Client: The target is GrlR, a negative regulator of the type III secretion system, from Nitrobacteraceae: MLQNGLYSIAFNAGLGGSGGAGVVVLCDGVLLGGDSSLLYKGAYSQRDGKFEATVRTSRHANEIPSLFGLDEATLSFAGTIIRGDARGFGASPQVPDIRLEVHLKFRAPI

My starting design is a 69-residue minibinder: SNLTPEELLRQLSNMLPRFYEFLKMIDEGTMTPEDQEELKDLAREFVPKMLGISEEQYEEMSEAARKNN

Structure prediction before any mutation:
């Protein structure tokens, strides 16, 4: 079960693609966070050891390119919950060639 | 009250470094009970703004979630 809390996120943009890391706050179906170039705002749900999320990313650093070369993107994630952590995959119709692998790790309750 | 999209992005941007500091404290094993309370206070301030709900509504949601644990 994903508790309300502070999480770290690690992500990888496909085979041989760039990786990255960020921070995520999960609270009662709401997802907020960011990394050095992007802000995250979205929603998540969980059921039977699985999660789904829809996340909108927005660029906040004018000089740093976004993950997908866009000012804003919407990503859909699905995956599994393992002892309070999560692993899954995400994609966006705006960048159909990219599949994002993600790992959320629970760090502290809120 | 609801924030404009620009104000929401600015507030999230301002808060991110603080969230990263908490991650660093956790990684280093230096997080104190006072730090944990500060994290909860930060979430109480920030999450309702991003949801467009009052702090009272947020507290009610958080209390209900704890009871169902």
């Amino acid at each position: 079960m994903l508790q309300n809390g502070l999480y770290s996120i690690a992500f990888n943009a496909g085979l041989g693609g760039s990786g990255g890391a960020g921070v995520v706050v999960l609270c009662d179906g709401v997802l907020l966070g960011g990394d050095s170039s992007l802000l995250y705002k979205g929603a998540y749900s969980q059921r039977d050891g699985k999660f789904e999320a829809t996340v909108r990313t927005s660029r906040h650093a004018n000089e740093i390119p976004s993950l997908f070369g866009l000012d804003e993107a919407t990503l859909s994630f699905a995956g599994t919950i393992i002892r309070g952590d999560a692993r899954g995959f995400g994609a966006s119709p705006q960048v159909p060639d990219i599949r994002l692998e993600v790992h959320l790790k629970f760090r502290a309750p809120i | 009250s609801n924030l404009t999209p620009e104000e929401l992005l600015r507030q999230l941007s301002n808060m991110l470094p603080r969230f990263y500091e908490f991650l660093k404290m956790i990684d280093e094993g230096t997080m104190t009970p006072e730090d944990q309370e500060e994290l909860k206070d930060l979430a109480r301030e920030f999450v309702p703004k991003m949801l467009g709900i009052s702090e009272e509504q947020y507290e009610e949601m958080s209390e209900a979630a704890r009871k169902n644990n």

What does the site look like?

Consultant: It is a largely hydrophobic face of strands, including target L6, V23, V25, V30, L32 and L39, with backbone exposed at G22, G33 and G34. Binder helix 1 lies across it, and its D27 forms a salt bridge with target R107. Helix 2 reaches from target P109 and I110 to K41, while helix 3 meets target C27 and D28. All structures and binding outcomes here are computed, not measured.

Client: What does L12I/M50F/Y58L do to the binder?

Consultant: Binder L12 rests on target G33 and L39, and binder Y58 on target C27. Binder M50 touches target L32 and makes a backbone hydrogen bond to K41. The variant ranks worse, so the starting design remains the template, our best so far. The pose shifts: F50 reaches target V30 but loses the hydrogen bond, I12 keeps only target L39, and L58 disengages. Any of these changes could contribute.

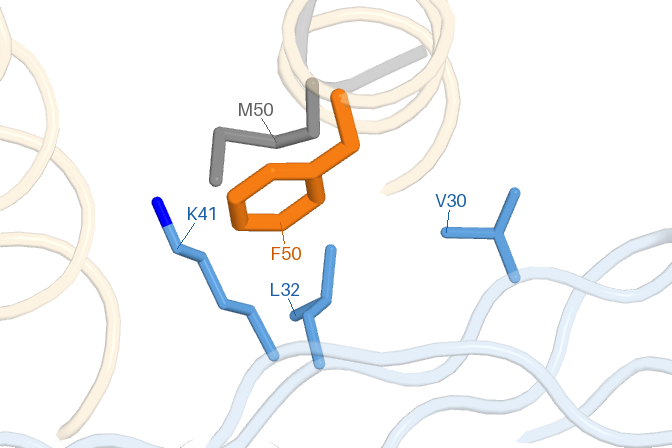
M50F is shown with the old side chain gray, the new one orange, and target V30, L32 and K41 blue. Throughout, dashed lines are the polar contacts of just the one model drawn; a bond that most other predictions lack is treated as absent in the text.

Client: And I26Q/K40F/M61H?

Consultant: These binder positions touch target R107, I110 and D28, respectively. Predicted affinity is far lower. No reliable pose emerges, so contacts cannot tell us which mutation is responsible.

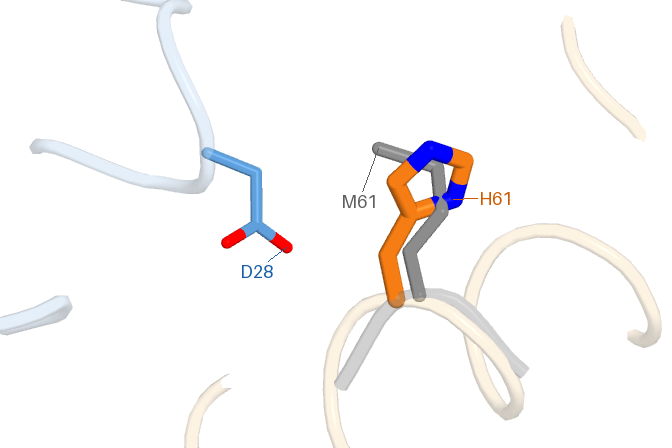
M61H appears beside target D28, with the variant laid onto the earlier design's pose.

Client: What about M31F alone?

Consultant: M31 sits in a binder loop without a lasting target contact. This variant ranks far better and becomes the template. F31 lies against target A108, and binder Y20 gains a hydrogen bond to the backbone of target A21. The rigid ring probably anchors an edge that flexible methionine leaves loose.

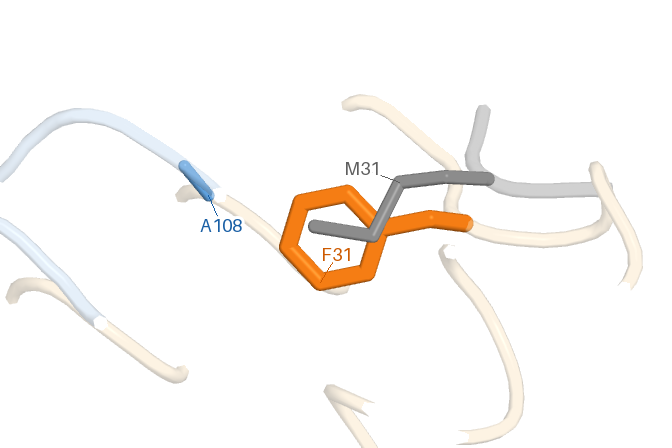
M31F is shown next to target A108.

Client: How does L9F/F22Y/R66D fare?

Consultant: Binder L9 contacts target L39 and S58, binder F22 grazes target L6, and R66 has no steady partner. The variant underperforms the template in silico. F9 adds target R56 and the other two gain nothing, while binder S13 loses its hydrogen bond to target H60. Losses elsewhere may outweigh the added contact.

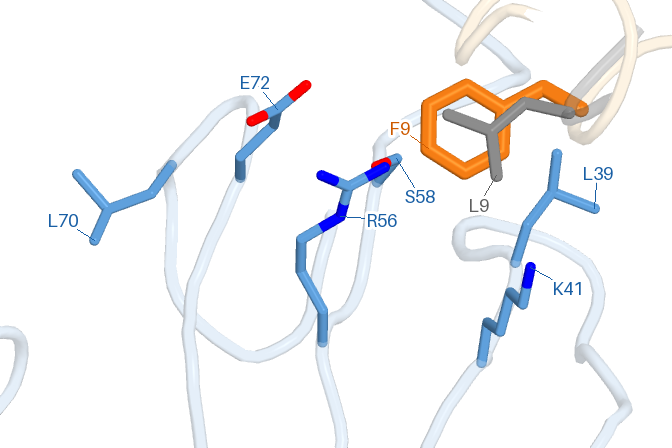
L9F is shown among target L39, R56 and S58.

Client: And L9F/L39E/F46L?

Consultant: Besides position 9, this changes binder L39, which sits against target L6 and I110, and binder F46, which brushes target L32. It is predicted to weaken binding greatly. The pose is uncertain, but placing a glutamate among hydrophobic groups is a plausible cost.

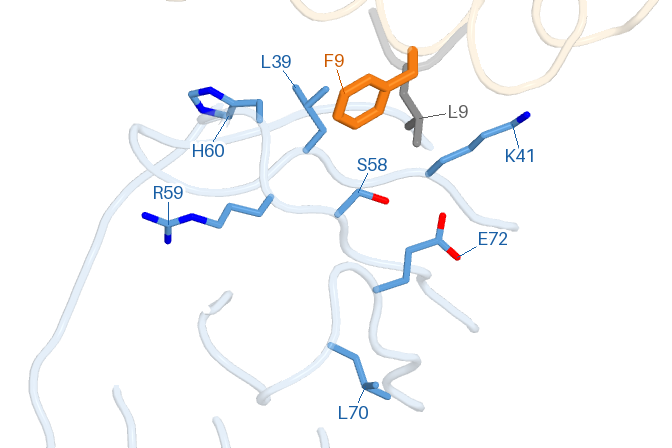
L9F appears with target L39, S58 and H60.

Client: What happens with L16F/Q36R/M50F?

Consultant: Binder L16 covers target V23, G33, G34 and D35. Binder Q36 hydrogen-bonds to the backbone of target P109, and binder M50 touches target V30, L32 and K41. The variant ranks far worse. F16 adds target L39 and H60, both of which binder S13 loses, suggesting crowding. R36 keeps contact without the hydrogen bond, and F50 loses target L32.

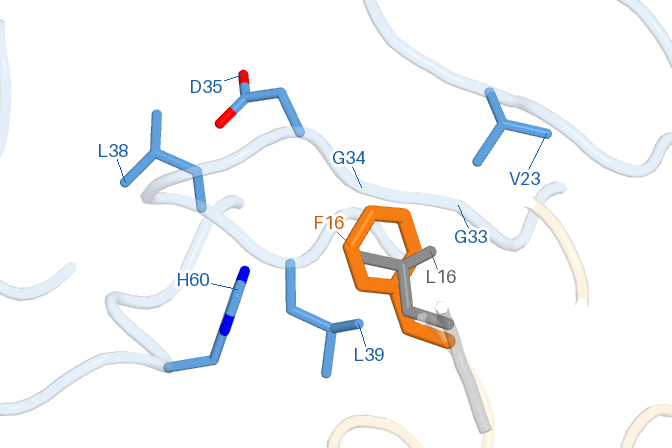
L16F is shown over target V23, G33, G34, L39 and H60.

Client: How about L9Y/L23H/Q36D?

Consultant: Binder L23 nestles among target L6, S8, V23 and R107, while binder L9 and Q36 hold the contacts already described. Predicted affinity is much lower, with no dependable pose. Polar histidine may suit that mostly hydrophobic spot poorly, though its effect isn't isolated.

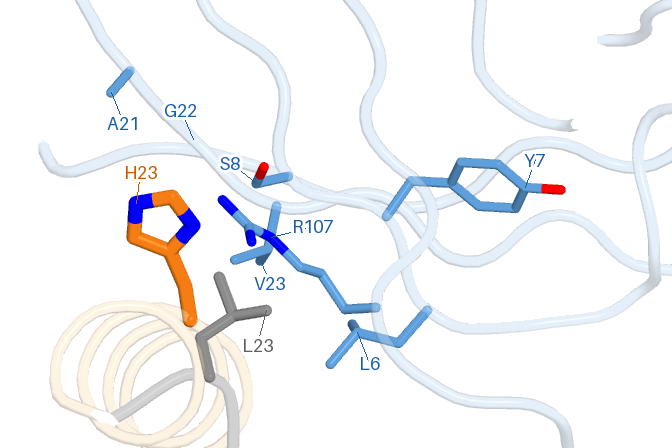
L23H appears among target L6, S8, V23 and R107.

Client: And Y20F/Q36R/Y58F?

Consultant: Binder Y20 lies on target G22 and V23 and hydrogen-bonds to the backbone of A21 and G34. Binder Q36 bonds to target P109, and binder Y58 to target D28. The variant ranks about the same, so the template stays. Both phenylalanines lose the hydrogen bonds, but F20 still covers the glycine-rich patch, and R36 keeps the bond to target P109. At position 20, the ring may matter more than the hydroxyl.

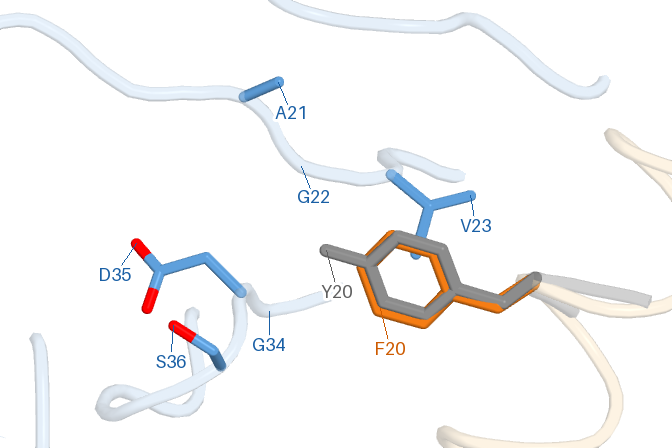
Y20F is shown against target A21, G22, V23 and G34.

Client: What does F46S do?

Consultant: Binder F46 only skims target L32. The mutation is predicted to diminish binding. Serine skims the same residue, so the contacts don't explain it. The ring may support the binder's own helical packing.

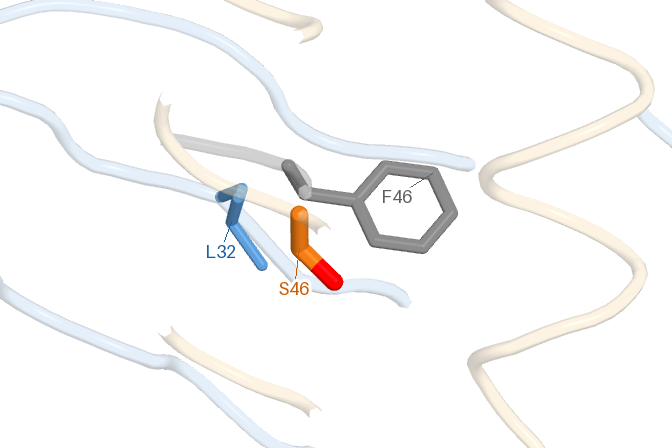
F46S appears beside target L32.

Client: And L9S/L12M/K40D?

Consultant: Binder L9 touches target L39 and S58, binder L12 target L32 and L39, and binder K40 target I110. The variant underperforms by a wide margin in silico. M12 keeps both partners, but S9 and D40 hardly reach the target. Shortening both side chains may loosen the interface at two edges.

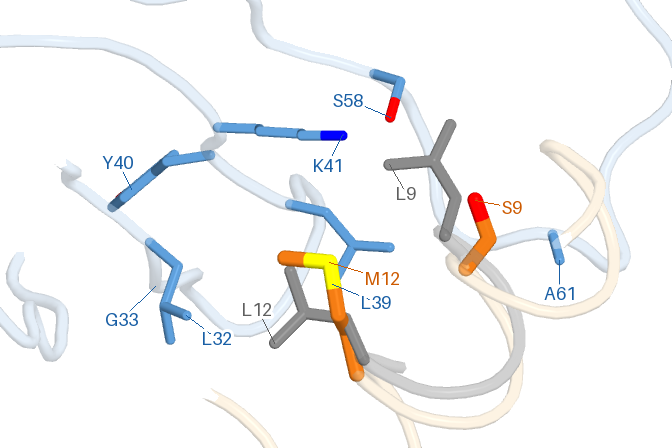
L12M and L9S are shown with target L32, L39, S58 and A61.

Client: What about L9K by itself?

Consultant: It replaces the same leucine on target L39 and S58. Predicted affinity is essentially unchanged, and the template keeps leucine. K9 still touches target L39 and hydrogen-bonds to the backbone of target R59. Its long carbon chain probably stands in for leucine.

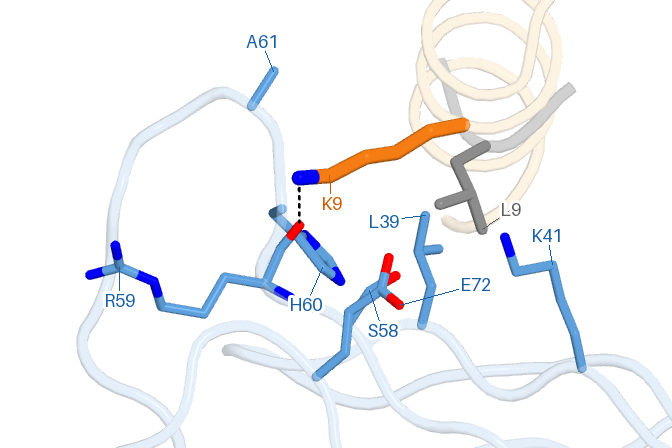
L9K appears near target L39, S58 and R59.

Client: How does L8Y/L9Y/K40W do?

Consultant: Binder L8 grazes target K41, binder L9 meets target L39 and S58, and binder K40 meets target I110. This one ranks worse. Y8 settles on target K41, Y9 hydrogen-bonds to target S58, and W40 to the backbone of target P109. However, contacts with target V23 and V30 are lost, so bulk at the edges may unseat the centre.

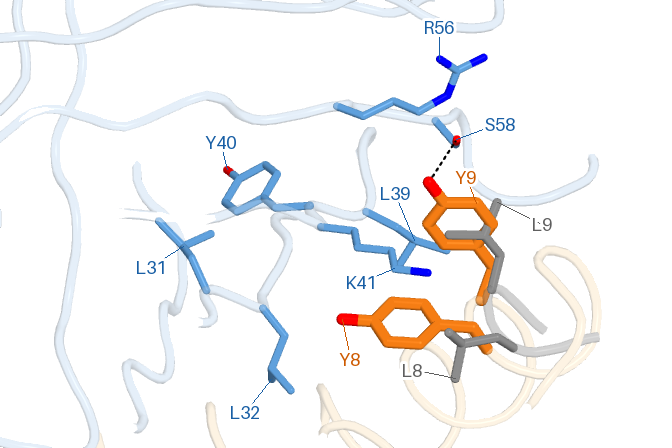
L9Y and L8Y are shown with target L39, K41 and S58.

Client: And L23D/V47W/M50E?

Consultant: Binder L23 contacts target L6, S8, V23 and R107; binder V47, target C27 and V30; binder M50, target V30, L32 and K41. The combination is predicted to weaken binding. D23 and E50 form salt bridges with target R107 and K41, and W47 spreads onto target V25 and L32. Both acids give up hydrophobic packing, which the salt bridges apparently don't repay.

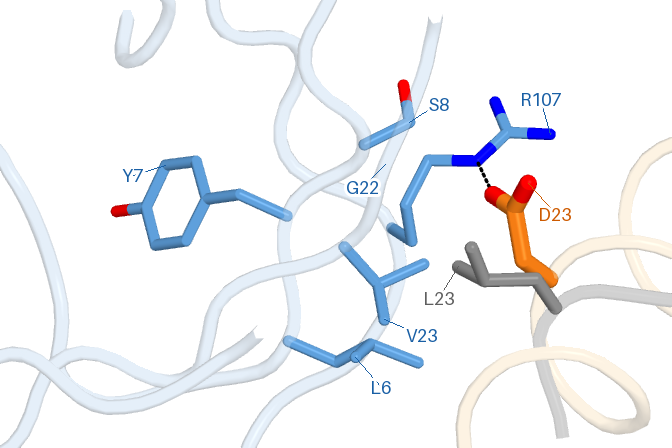
L23D appears among target L6, V23 and R107.

Client: What about L12F/M50F/M61F?

Consultant: Binder L12 lies on target L32 and L39, binder M50 spans target V30, L32 and K41, and binder M61 brushes target D28. Predicted affinity is lower. F12 picks up target G33 as binder L16 loses it, F50 loses target V30, and F61 finds no stable partner. Rigid rings may fit here less well than aliphatic chains.

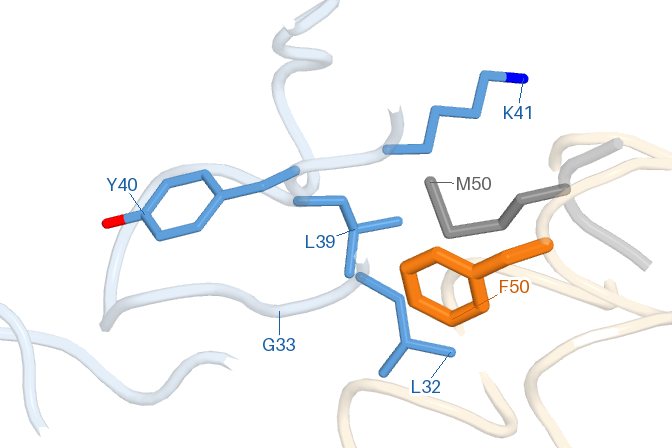
M50F is shown near target L32 and K41, with the old binder laid onto the new pose.

Client: And L23A/L51F/Y58W?

Consultant: Binder L23 fills the spot by target L6, V23 and R107, binder L51 touches target V30, and binder Y58 bonds to target D28. The variant underperforms in silico. A23 scarcely reaches its neighbours, F51 stays on target V30, and the pose shifts, with W58 over by target L39, R56 and E72. Lost packing at 23 or tryptophan's new site could drive the shift.

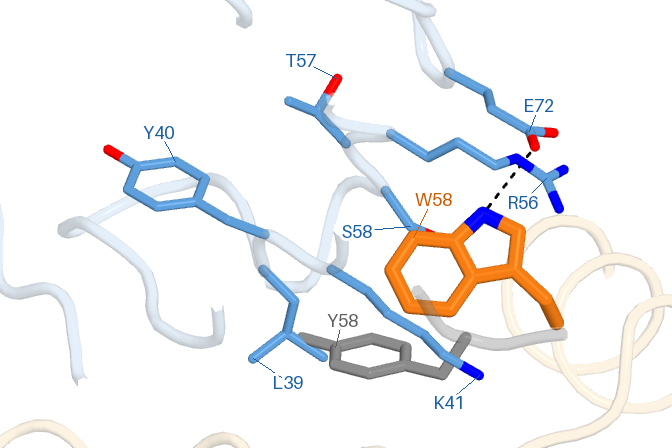
Y58W appears with target L39, K41, R56 and E72, with the old binder laid onto the new pose.

Client: How about Y20H/I26Q/M50D?

Consultant: Binder Y20 covers target G22 and V23, binder I26 leans on target R107, and binder M50 on target V30, L32 and K41. The variant ranks far worse and cannot be placed with confidence. Making three packing residues more polar at once probably removes too much hydrophobic surface.

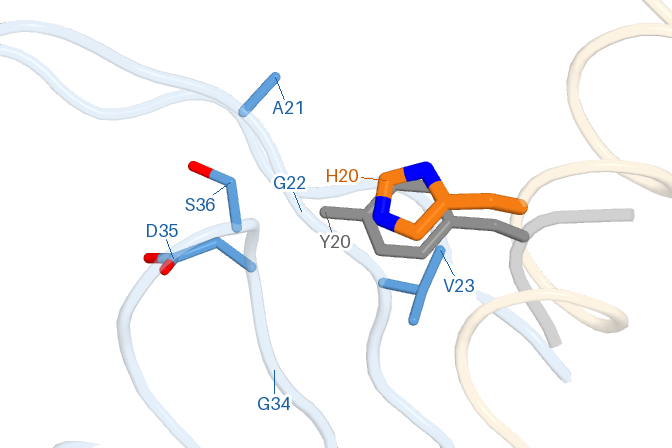
Y20H is shown by target A21, G22, V23 and G34.

Client: What does P17A/P48M/S62H do?

Consultant: Neither binder proline holds a target contact, and binder S62 just grazes target D28. The variant is predicted to boost binding greatly and becomes the template. H62 packs against target D28 and hydrogen-bonds to it, and binder F46 now engages target V25 and L32. A17 and M48 make no steady contact, but replacing prolines may regularize their helices. The credit can't be assigned to any one mutation.

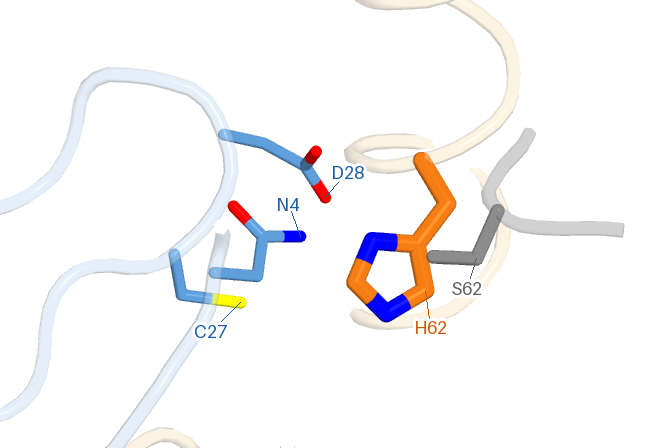
S62H appears beside target N4, C27 and D28.

Client: And L16S/L39V/Y58W?

Consultant: In this template, binder L16 covers target G33, G34 and H60, binder L39 touches target L6, and binder Y58 brushes target C27. Predicted affinity is far lower. S16 retains only target G34 and V39 hardly reaches the target. W58 rests on target C27, but binder H62 loses its hydrogen bond. Trimming two leucines probably leaves gaps.

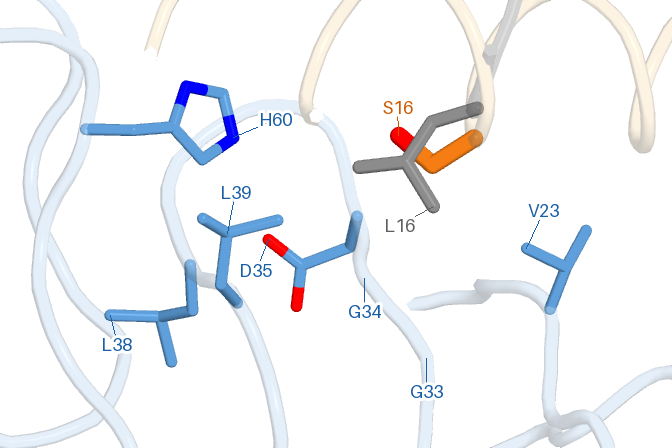
L16S is shown over target G33, G34 and H60.

Client: What about H62T?

Consultant: Binder H62 contacts and hydrogen-bonds to target D28. The variant ranks about level with the template and isn't carried forward. T62 makes only glancing contact, so that bond seems dispensable. This hints that the proline replacements matter more, though neither is tested alone.

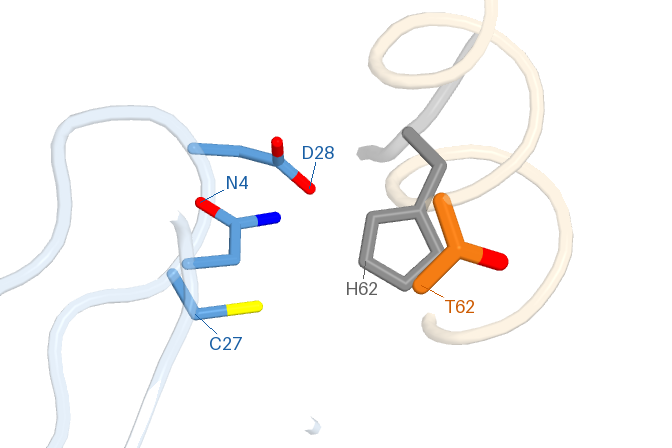
H62T appears beside target N4, C27 and D28.

Client: Which design is best overall?

Consultant: The one carrying P17A/M31F/P48M/S62H, which ranks far better than the start and has a confidently predicted interface: SNLTPEELLRQLSNMLARFYEFLKMIDEGTFTPEDQEELKDLAREFVMKMLGISEEQYEEMHEAARKNN

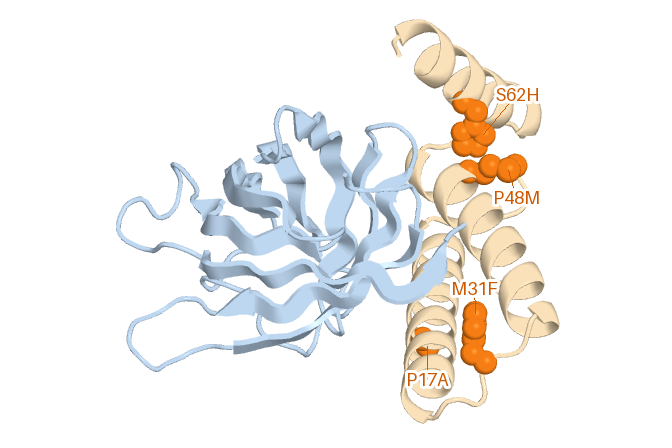
The whole final complex is shown with the target pale blue, the binder pale orange, and side chains that differ from the start as orange spheres.

Client: So what does this target want from a binder?

Consultant: The predictions favor a closely fitted hydrophobic face. On helix 1, that means leucine at 16 over target G33 and G34, aromatic rings at 19 and 20 around target V23, and leucine at 23 by target L6, with binder I26 and D27 meeting target R107. On helix 2, they favor leucine at 39, phenylalanine at 46, and aliphatic chains at 47, 50 and 51 around target L32. Much of this rests on combined mutations, and binder F19 and D27 are never varied.

The clearest single predicted gain is phenylalanine at loop position 31. Replacing the helical prolines at 17 and 48 also looks favorable, while position 9 tolerates lysine and position 62 threonine. The predictions disfavor variants that shrink the central packing residues or make them polar, even when salt bridges form, and those that put rings at 12, 16 or 50. A new contact seems to help little if it costs the fit at the centre.